# Substitutions in a nanobody designed against a HAD family hydrolase

The target is a HAD family hydrolase from a Chloroflexota bacterium. The site is largely helical, with aromatic and aliphatic side chains bordered by charged residues and loops.

Target sequence: MIKAVLLDLFGTVVAYGDIEAGTREAWTGILDALRLLGADPPYEAFAADWQAQFLTPLRPEEDTEATLFLGKVLRLFRSYGLPEDRAAALHGVNACINAWDRHLALPEDVLPTLRALRERHALALVSNFDHPPCVRRLLKRLDLAPHFDAILISGELRIDKPDPRIFARALEMVGCAPEEALFVGDNLDADIAGARAVGCRAVLIDMQGRHGAYDGERITALGDLLGLLGS

Starting nanobody: QVQLVESGGGLVQAGGSLRLSCAASGFNFSEYAVRWYRQAPGKEREWVAAILPSGDKTYYADSVKGRFTISRDNAKNTVYLQMNSLKPEDTAVYYCNVVRFAFSSIEDSYWGQGTQVTVSA

Co-folded model of the target and the binder:
Amino acid sequence: MIKAVLLDLFGTVVAYGDIEAGTREAWTGILDALRLLGADPPYEAFAADWQAQFLTPLRPEEDTEATLFLGKVLRLFRSYGLPEDRAAALHGVNACINAWDRHLALPEDVLPTLRALRERHALALVSNFDHPPCVRRLLKRLDLAPHFDAILISGELRIDKPDPRIFARALEMVGCAPEEALFVGDNLDADIAGARAVGCRAVLIDMQGRHGAYDGERITALGDLLGLLGS
Amino acid sequence: QVQLVESGGGLVQAGGSLRLSCAASGFNFSEYAVRWYRQAPGKEREWVAAILPSGDKTYYADSVKGRFTISRDNAKNTVYLQMNSLKPEDTAVYYCNVVRFAFSSIEDSYWGQGTQVTVSA
């Protein structure tokens, strides 16, 4: 019946560590890029301005960089009256991503679960992320990439969950109908509502226990899927 | 239990005003930024406005700048969209969306069910 399992990455396959400390460390990498160019706002003022870059879509004329993440960093520089220094922007992105990577962990049950699932299912990864090289590098470092028959990253496709087109693309790549696929993710909007809207079965993974009131299918570790699928 | 309930939509003539509300419960609202989106029939969902968690900075799409005002009352867990000088092209279902960012991605996101705004010529 289920022929494919579609998986979100962050908060699903890889777990977050200390979110508050990790976010501050990662965002300090972006702040350091401003400092290289001569601005030095207090962290709290910087953090507000950085969040604004994710709240407001890039205009078409702003979407000209290799990644959306770089475009947002350059827009941040403009908001401070600074030059669009691409080397400084890339330095800040790399510092941010490296700090974030130190706060990610691969739970011990993940690789055994992926191996067991592959015995009877095609696997796809479907991730919303503005800087695809980060995802590609993480998958290589953790030896995750060989487990997936398809890897979809929103920043490469310019299509984000919950847009039905990214789910349709994933289903096409694994060769099954929506009713033959299970989507697993930690985001109630992008993952769960998105997958259900295209006719997929959806399972919430809630590693941090933030959604105890959710009344649909819910697990707290990826390995729990094996019980749900009778493996 | 997370809830976002939009209200204040309705039918209004061009040039008129409406005030939308989005009441939040079941989470720490003051930690979240809020966005308003709208979706007209046959069109993609379109960003309209955003407000930071503190309420001290606001952002608007070019098509609504100067006519719409987003505000929030963290004590009441509510965000507002004051819509003035309404035009027929503002006709849409309006959605509130709350977001919190962590690291380099959205950590949490919740959407309301939407409220219909219809602007007659």
């Amino acid at each position: 019946m289920i022929k494919a399992v579609l998986l979100d990455l962050f908060g699903t396959v890889v777990a977050y560590g200390d979110i508050e400390a990790g976010t501050r460390e990662a965002w300090t990498g972006i702040l350091d890029a401003l400092r290289l160019l001569g601005a030095d706002p207090p962290y709290e003022a910087f953090a507000a301005d950085w969040q604004a870059q994710f709240l407001t879509p890039l205009r078409p004329e702003e979407d000209t960089e290799a990644t959306l993440f770089l475009g947002k960093v350059l827009r941040l520089f403009r908001s401070y009256g600074l030059p669009e220094d691409r080397a400084a922007a890339l330095h800040g992105v790399n510092a941010c991503i490296n700090a974030w990577d130190r706060h990610l962990a691969l739970p011990e049950d993940v690789l055994p679960t992926l191996r067991a699932l592959r015995e009877r299912h095609a696997l796809a990864l479907v991730s919303n992320f503005d800087h695809p090289p980060c995802v590609r590098r993480l998958l290589k470092r953790l030896d995750l990439a060989p487990h997936f028959d398809a890897i979809l990253i929103s920043g490469e496709l310019r299509i984000d969950k919950p847009d039905p087109r990214i789910f349709a693309r994933a289903l096409e790549m694994v060769g099954c109908a929506p009713e033959e696929a299970l989507f697993v993710g930690d985001n109630l909007d992008a993952d769960i509502a998105g997958a259900r809207a295209v006719g997929c079965r959806a399972v919430l993974i809630d590693m941090q226990g933030r959604h105890g009131a959710y009344d649909g299918e819910r697990i707290t570790a990826l390995g729990d899927l094996l019980g749900l699928l009778g493996s | 239990q997370v809830q976002l309930v939009e209200s204040g939509g309705g039918l209004v003539q061009a040039g008129g005003s409406l005030r939308l509300s989005c009441a939040a419960s079941g989470f720490n609202f003051s930690e979240y930024a809020v966005r308003w989106y709208r979706q007209a029939p046959g069109k993609e969902r379109e960003w309209v406005a955003a407000i930071l968690p503190s309420g001290d900075k606001t952002y608007y799409a070019d098509s609504v700048k100067g006519r719409f005002t987003i505000s929030r009352d963290n004590a009441k867990n509510t965000v507002y969209l004051q819509m003035n000088s309404l035009k027929p092209e503002d006709t849409a279902v309006y959605y509130c969306n709350v977001v919190r960012f962590a690291f380099s991605s959205i950590e949490d996101s919740y959407w309301g069910q939407g409220t219909q705004v219809t602007v007659s010529a």

All structures and changes in binding were computed, not measured. Numbering is sequential along each chain, with no antibody scheme. Each mutant was built on, and compared with, the best design so far. Substituted residues always belong to the binder, and their contact partners to the target.

## Ala33Val/Phe103Ile

Ala33 in CDR1 touched Leu55. Phe103 in CDR3 lay against Tyr16, Ile19, Gly22, Trp100 and His103, with backbone hydrogen bonds to Thr23 and Trp27. The variant was predicted to bind far worse. It could not be placed reliably on the target, so no contacts explain the loss.

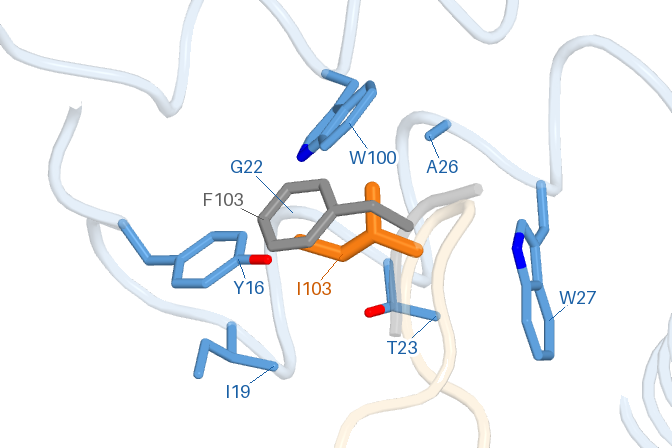
Phe103Ile (old side chain gray, new orange) with target Tyr16, Thr23, Trp27 and Trp100 (blue). Here and below, any dashes link polar atoms that lie close in one sampled model; the discussion ignores those that don't recur across predictions.

## Phe103Gly

This removed the same ring from beside Tyr16, Ile19 and Trp100. Put simply, it made the modelled binder stick more tightly, giving a new best design so far. Gly103 lost the ring's contacts but kept the hydrogen bonds to Thr23 and Trp27. The backbone probably mattered most here, and glycine may have let it settle more comfortably.

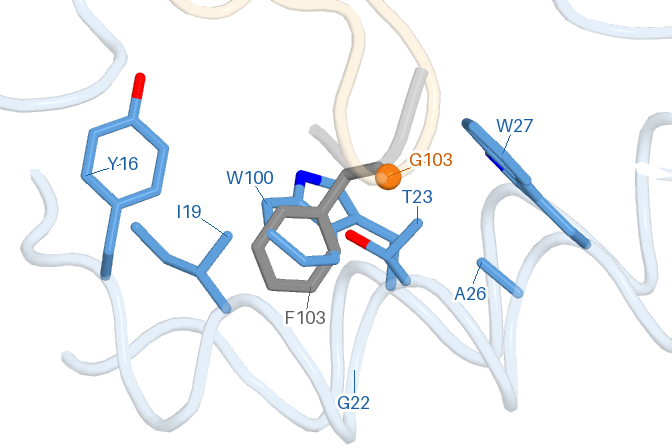
Phe103Gly with target Ile19, Thr23, Trp27 and Trp100.

## Ser109Asp/Tyr110Ile

In CDR3, Ser109 made a backbone hydrogen bond to Asn187, and Tyr110 rested on Leu188. For predicted binding, the pair was very harmful. Asp109 only grazed Asn187, and Ile110 had no lasting partner. The binder's Trp111 also lost its backbone bond to target Asp189, suggesting that this end of the loop had been dislodged.

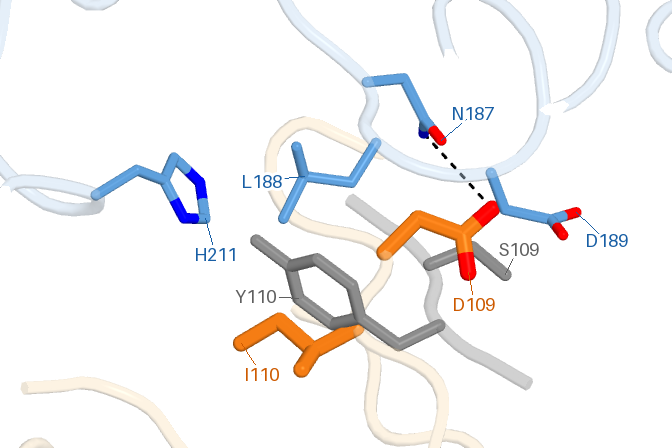
Ser109Asp/Tyr110Ile with target Asn187, Leu188 and Asp189.

## Leu52Lys/Ser104Asn

Leu52 in CDR2 touched Ala48, while Ser104 in CDR3 sat among Phe69, Ile97, Trp100 and Phe129. These substitutions greatly weakened computed binding. Lys52 found no partner, Asn104 kept only the phenylalanines, and the binder shifted, its Ala33 and Arg35 leaving target Leu55. Either polar newcomer may have suited its greasy surroundings poorly.

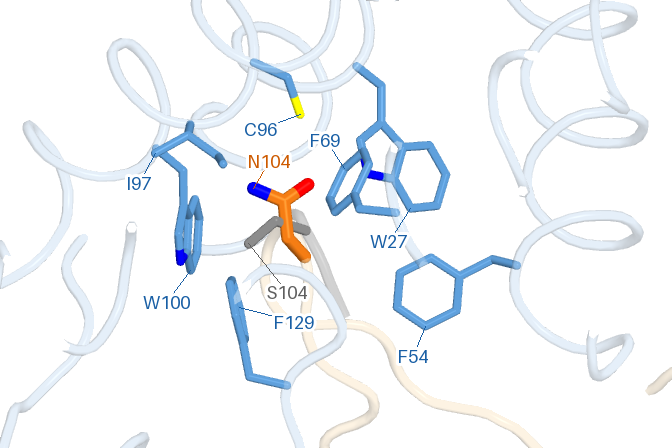
Ser104Asn with target Phe69, Ile97, Trp100 and Phe129.

## Lys57Glu/Phe101Tyr

Lys57 in CDR2 formed a salt bridge with Asp49, and Phe101 in CDR3 contacted Trp27, Trp50, Gln51 and Phe54. The variant bound much worse in the prediction. Glu57 put a negative charge beside Asp49, while Tyr101 lay against Gln51, Phe54 and Leu55. Repulsion was a plausible cause, though this mutant could not separate the two changes.

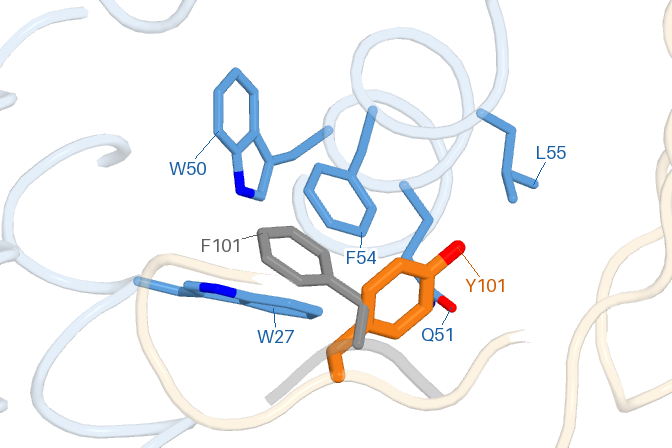
Phe101Tyr with target Trp27, Gln51, Phe54 and Leu55.

## Arg100Tyr/Ser105Gly

In CDR3, Arg100 sat near the similarly charged Arg210, and Ser105 touched Phe129. The mutant was expected to stick about as before and was not kept. Tyr100 had no regular partner, and Gly105 merely brushed Phe54. Any relief from repulsion may have been small, or offset by the lost Phe129 contact.

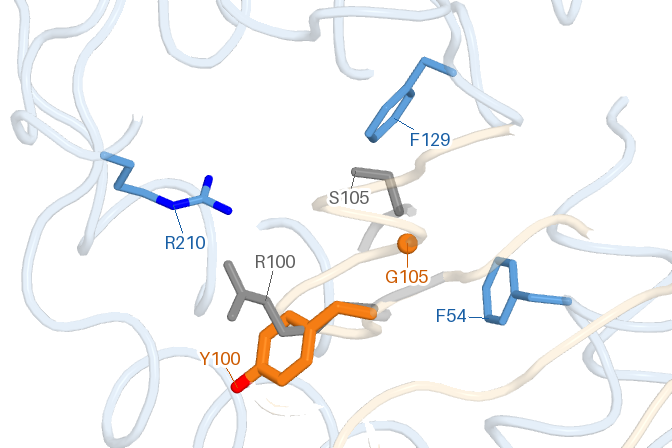
Arg100Tyr/Ser105Gly with target Phe54, Phe129 and Arg210.

## Arg35Thr/Tyr110Ile

Arg35 in CDR1 leaned on Leu55, and Tyr110 on Leu188. The combination was highly detrimental to modelled binding. Thr35 lost its contact and Ile110 hardly reached Leu188. The binder's framework Trp47 also left target Thr56 and Pro57. Shorter side chains probably loosened the interface, but neither substitution was tested alone.

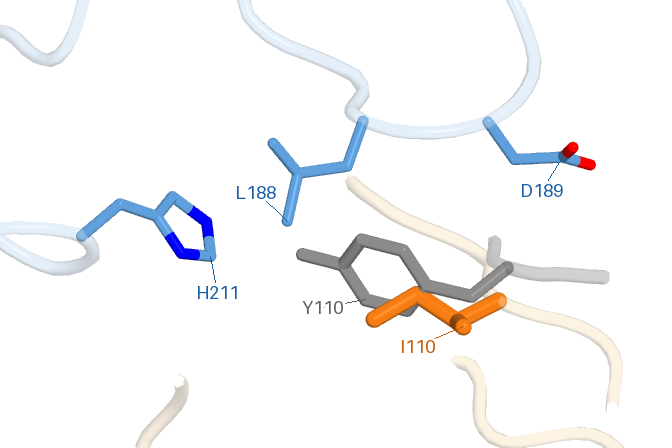
Tyr110Ile with target Leu188, Asp189 and His211.

## Tyr32Trp/Glu107Ile

Tyr32 in CDR1 grazed Arg210. Glu107 in CDR3 touched Tyr16 and formed a salt bridge with Arg210. The substitutions strengthened predicted binding, and both were carried forward. Trp32 made no consistent contact, Ile107 nestled against Tyr16 and Ile19, and the binder's Tyr110 gained target His211. Hydrophobic packing may have outweighed the lost salt bridge, although Trp32 could have helped indirectly.

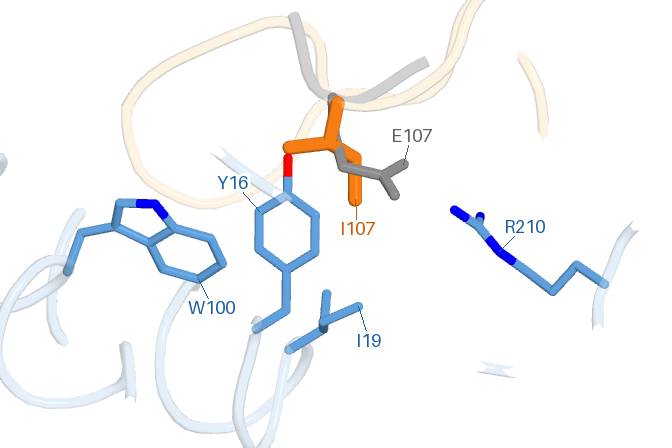
Glu107Ile with target Tyr16, Ile19 and Arg210.

## Glu31Lys

Glu31 in CDR1 had no stable contact with the target. The variant was computed to bind about as well and was not retained. Lys31 also stayed clear, which probably explains why reversing the charge mattered so little.

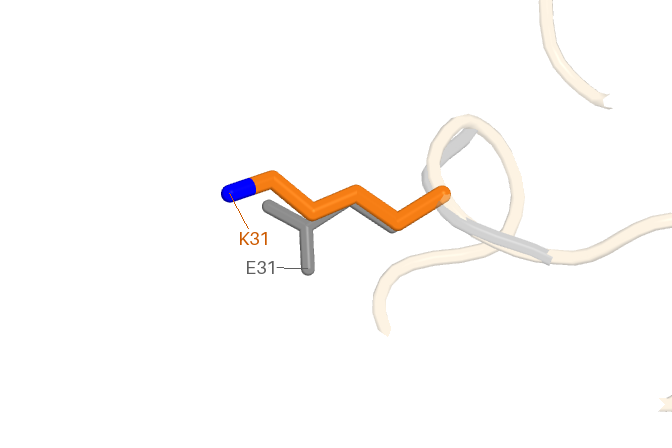
Glu31Lys, with no target residue close enough to draw.

## Ala33Ser/Gly103Leu

Ala33 touched Leu55, and Gly103 held Thr23 and Trp27 through its backbone. The modelled mutant stuck less tightly. Ser33 still met Leu55, while Leu103 kept the hydrogen bonds and added Tyr16, Gly22 and Trp100. The extra contacts did not explain the decline, which might reflect crowding at 103 or a hydroxyl beside Leu55.

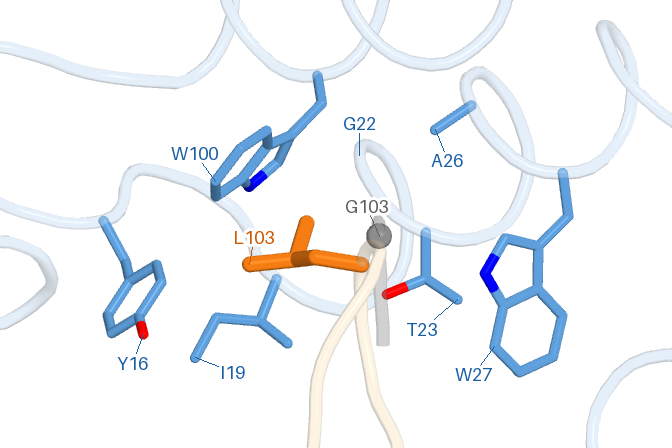
Gly103Leu with target Tyr16, Gly22, Thr23, Trp27 and Trp100.

## Gly103Asn/Ser105Tyr

Gly103 hydrogen-bonded to Thr23 and Trp27, and Ser105 touched Phe129. For predicted binding, this pair was harmful. Asn103 reached Trp100 but lost the Thr23 bond, and Tyr105 spread across Phe10, Tyr16 and Phe129. The added bulk may have displaced the loop, since the binder's Tyr110 also left target His211.

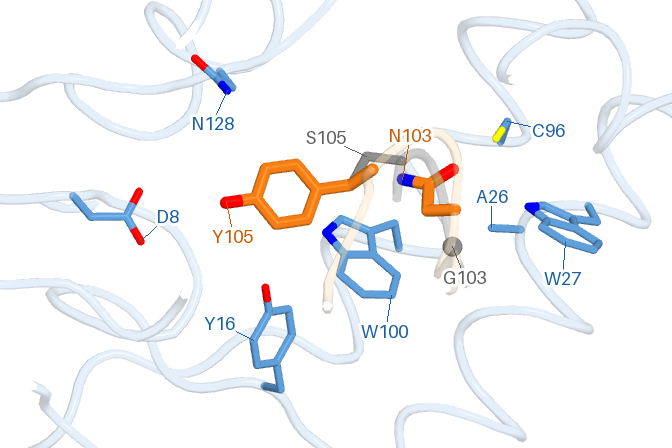
Gly103Asn/Ser105Tyr with target Tyr16, Trp27 and Trp100.

## Lys57Arg

Lys57 was paired with Asp49. The substitution left computed binding essentially unchanged, and lysine stayed. Arg57 preserved the salt bridge and also touched Ala48, so either positive side chain appeared to serve.

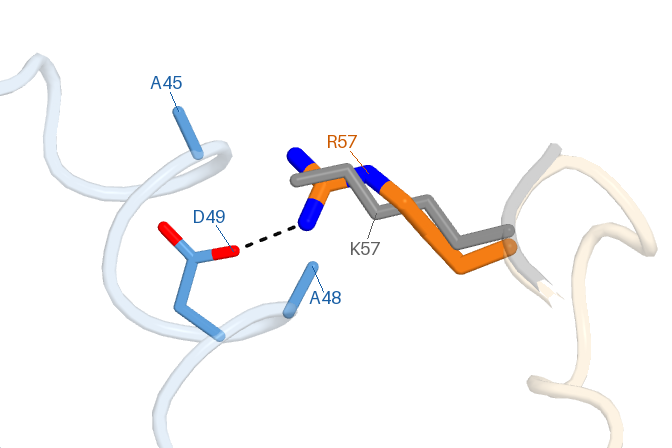
Lys57Arg with target Ala48 and Asp49.

## Leu52Ile/Gly103Val

Leu52 lay against Ala48 and Leu55, while Gly103 bonded to Thr23 and Trp27. The variant was predicted to bind far worse. Ile52 scarcely reached either partner. Val103 kept its bonds and met Ala26 and Trp100, but the binder's Ile107 left target Tyr16 and Ile19. Branching close to the backbone may have been awkward at either position.

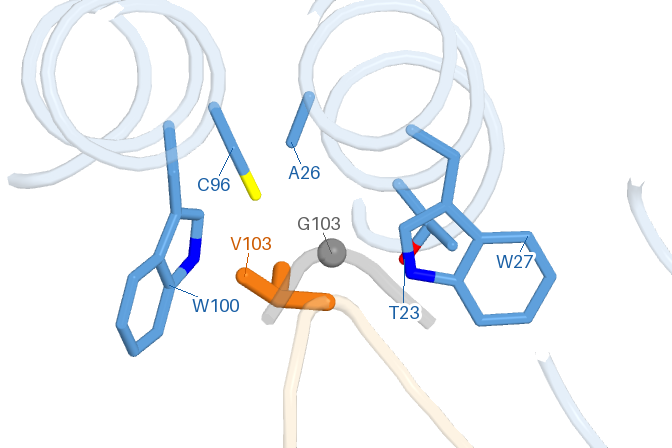
Gly103Val with target Thr23, Ala26, Trp27 and Trp100.

## Phe101Tyr

Phe101 contacted Trp27, Gln51, Phe54 and Leu55. With only a hydroxyl added, the modelled binder stuck about as before, and the change was not kept. Tyr101 retained those partners and hydrogen-bonded to Trp50. This tolerance pointed to Lys57Glu as the likely cause of the earlier Lys57Glu/Phe101Tyr loss, although the background had since changed.

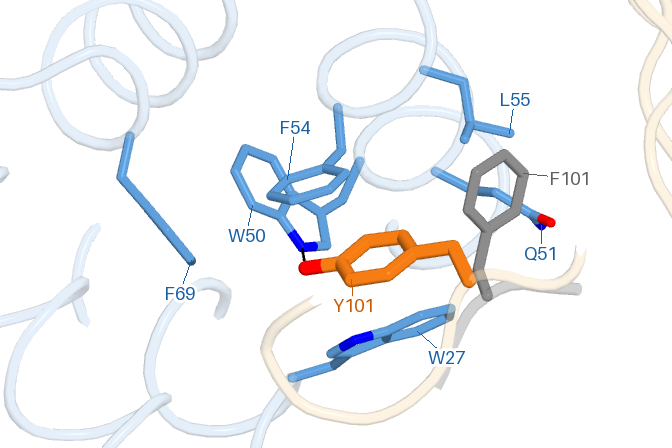
Phe101Tyr with target Trp27, Trp50, Gln51 and Phe54.

## Ala33Pro/Asp108Asn

Ala33 touched Leu55, and Asp108 in CDR3 formed a salt bridge with Arg210. The pair was inconsequential for predicted binding and was set aside. Pro33 met both Gln51 and Leu55, while Asn108 had no lasting partner. Either the salt bridge contributed little or new packing made up for it.

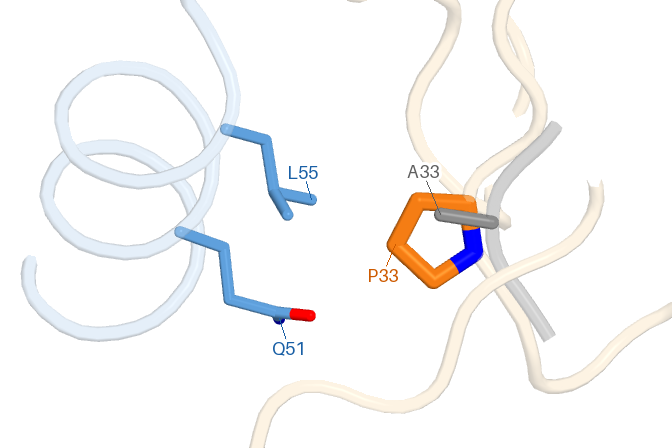
Ala33Pro with target Gln51 and Leu55.

## Arg35Pro/Gly103Val

Arg35 rested on Leu55, and Gly103 bonded to Thr23 and Trp27. These substitutions sharply weakened computed binding. Those contacts survived, but the binder's Ile107 again left target Tyr16 and Ile19, and its Tyr110 left target His211. The same losses in both Val103 mutants suggested that valine rearranged CDR3. Proline could also have disturbed the strand at 35.

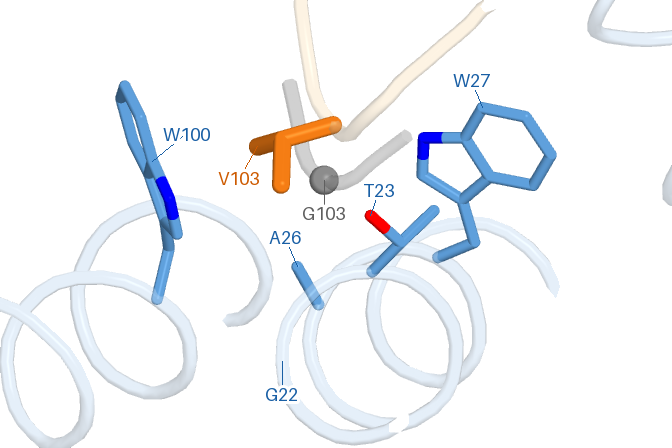
Gly103Val with target Thr23, Ala26, Trp27 and Trp100.

## Phe101Val/Ser104Pro

Phe101 contacted Trp27, Gln51, Phe54 and Leu55, while Ser104 touched Phe69 and Phe129. The variant was predicted to bind better, and both substitutions were kept. Val101 gave up only Leu55, and Pro104 added Ile97 and Trp100. The binder's Leu52 and Pro53 reached target Gln51, and its Ile106 reached target Phe54. Proline may have filled the hydrophobic pocket and stiffened the loop, while valine let neighbours approach, but their contributions were not separated.

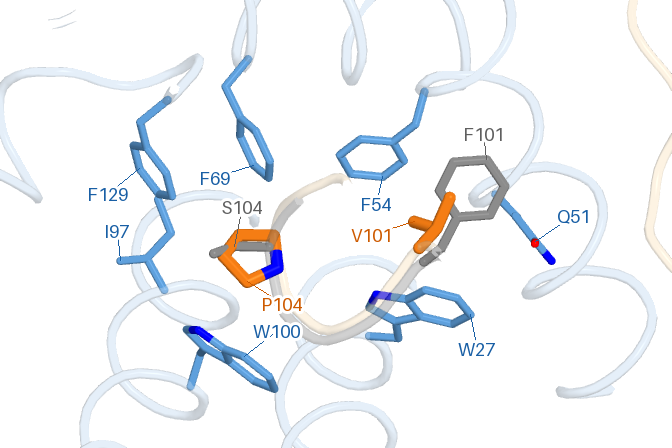
Phe101Val/Ser104Pro with target Trp27, Phe54, Phe69, Ile97, Trp100 and Phe129.

## What this target wants from a binder

The best design overall carried Tyr32Trp/Phe101Val/Phe103Gly/Ser104Pro/Glu107Ile. It had a confidently modelled interface and was predicted to bind far better than the start.

Final nanobody: QVQLVESGGGLVQAGGSLRLSCAASGFNFSEWAVRWYRQAPGKEREWVAAILPSGDKTYYADSVKGRFTISRDNAKNTVYLQMNSLKPEDTAVYYCNVVRVAGPSIIDSYWGQGTQVTVSA

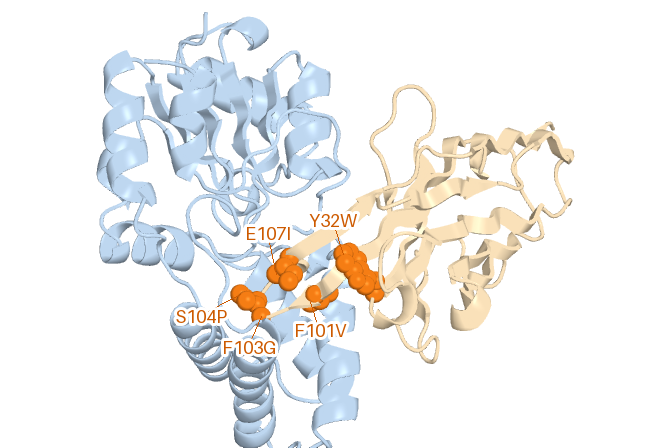
The final complex, with the target pale blue, the binder pale orange and side chains that differ from the start as orange spheres.

The predictions favored a compact, largely nonpolar CDR3. The clearest evidence was for glycine at binder position 103, its backbone bonded to target Thr23 and Trp27. In paired substitutions, they also favored Val101 against target Trp27 and Phe54, Pro104 among target Phe69, Ile97, Trp100 and Phe129, and Ile107 against target Tyr16 and Ile19.

Around that core, they favored keeping a positive residue at binder position 57 opposite target Asp49, the binder's Leu52 against target Ala48, and its Ala33, Arg35 and Trp47 around target Leu55 to Pro57. The same went for its Ser109 and Tyr110 near target Asn187 and His211. Salt bridges to target Arg210 seemed negotiable.

The changes to avoid, on these predictions, were larger residues at binder position 103, especially valine or isoleucine, a negative charge at 57, and replacement of Arg35, Leu52 or Tyr110. Most of those warnings came from double mutants, so the blame on any one substitution remains an inference.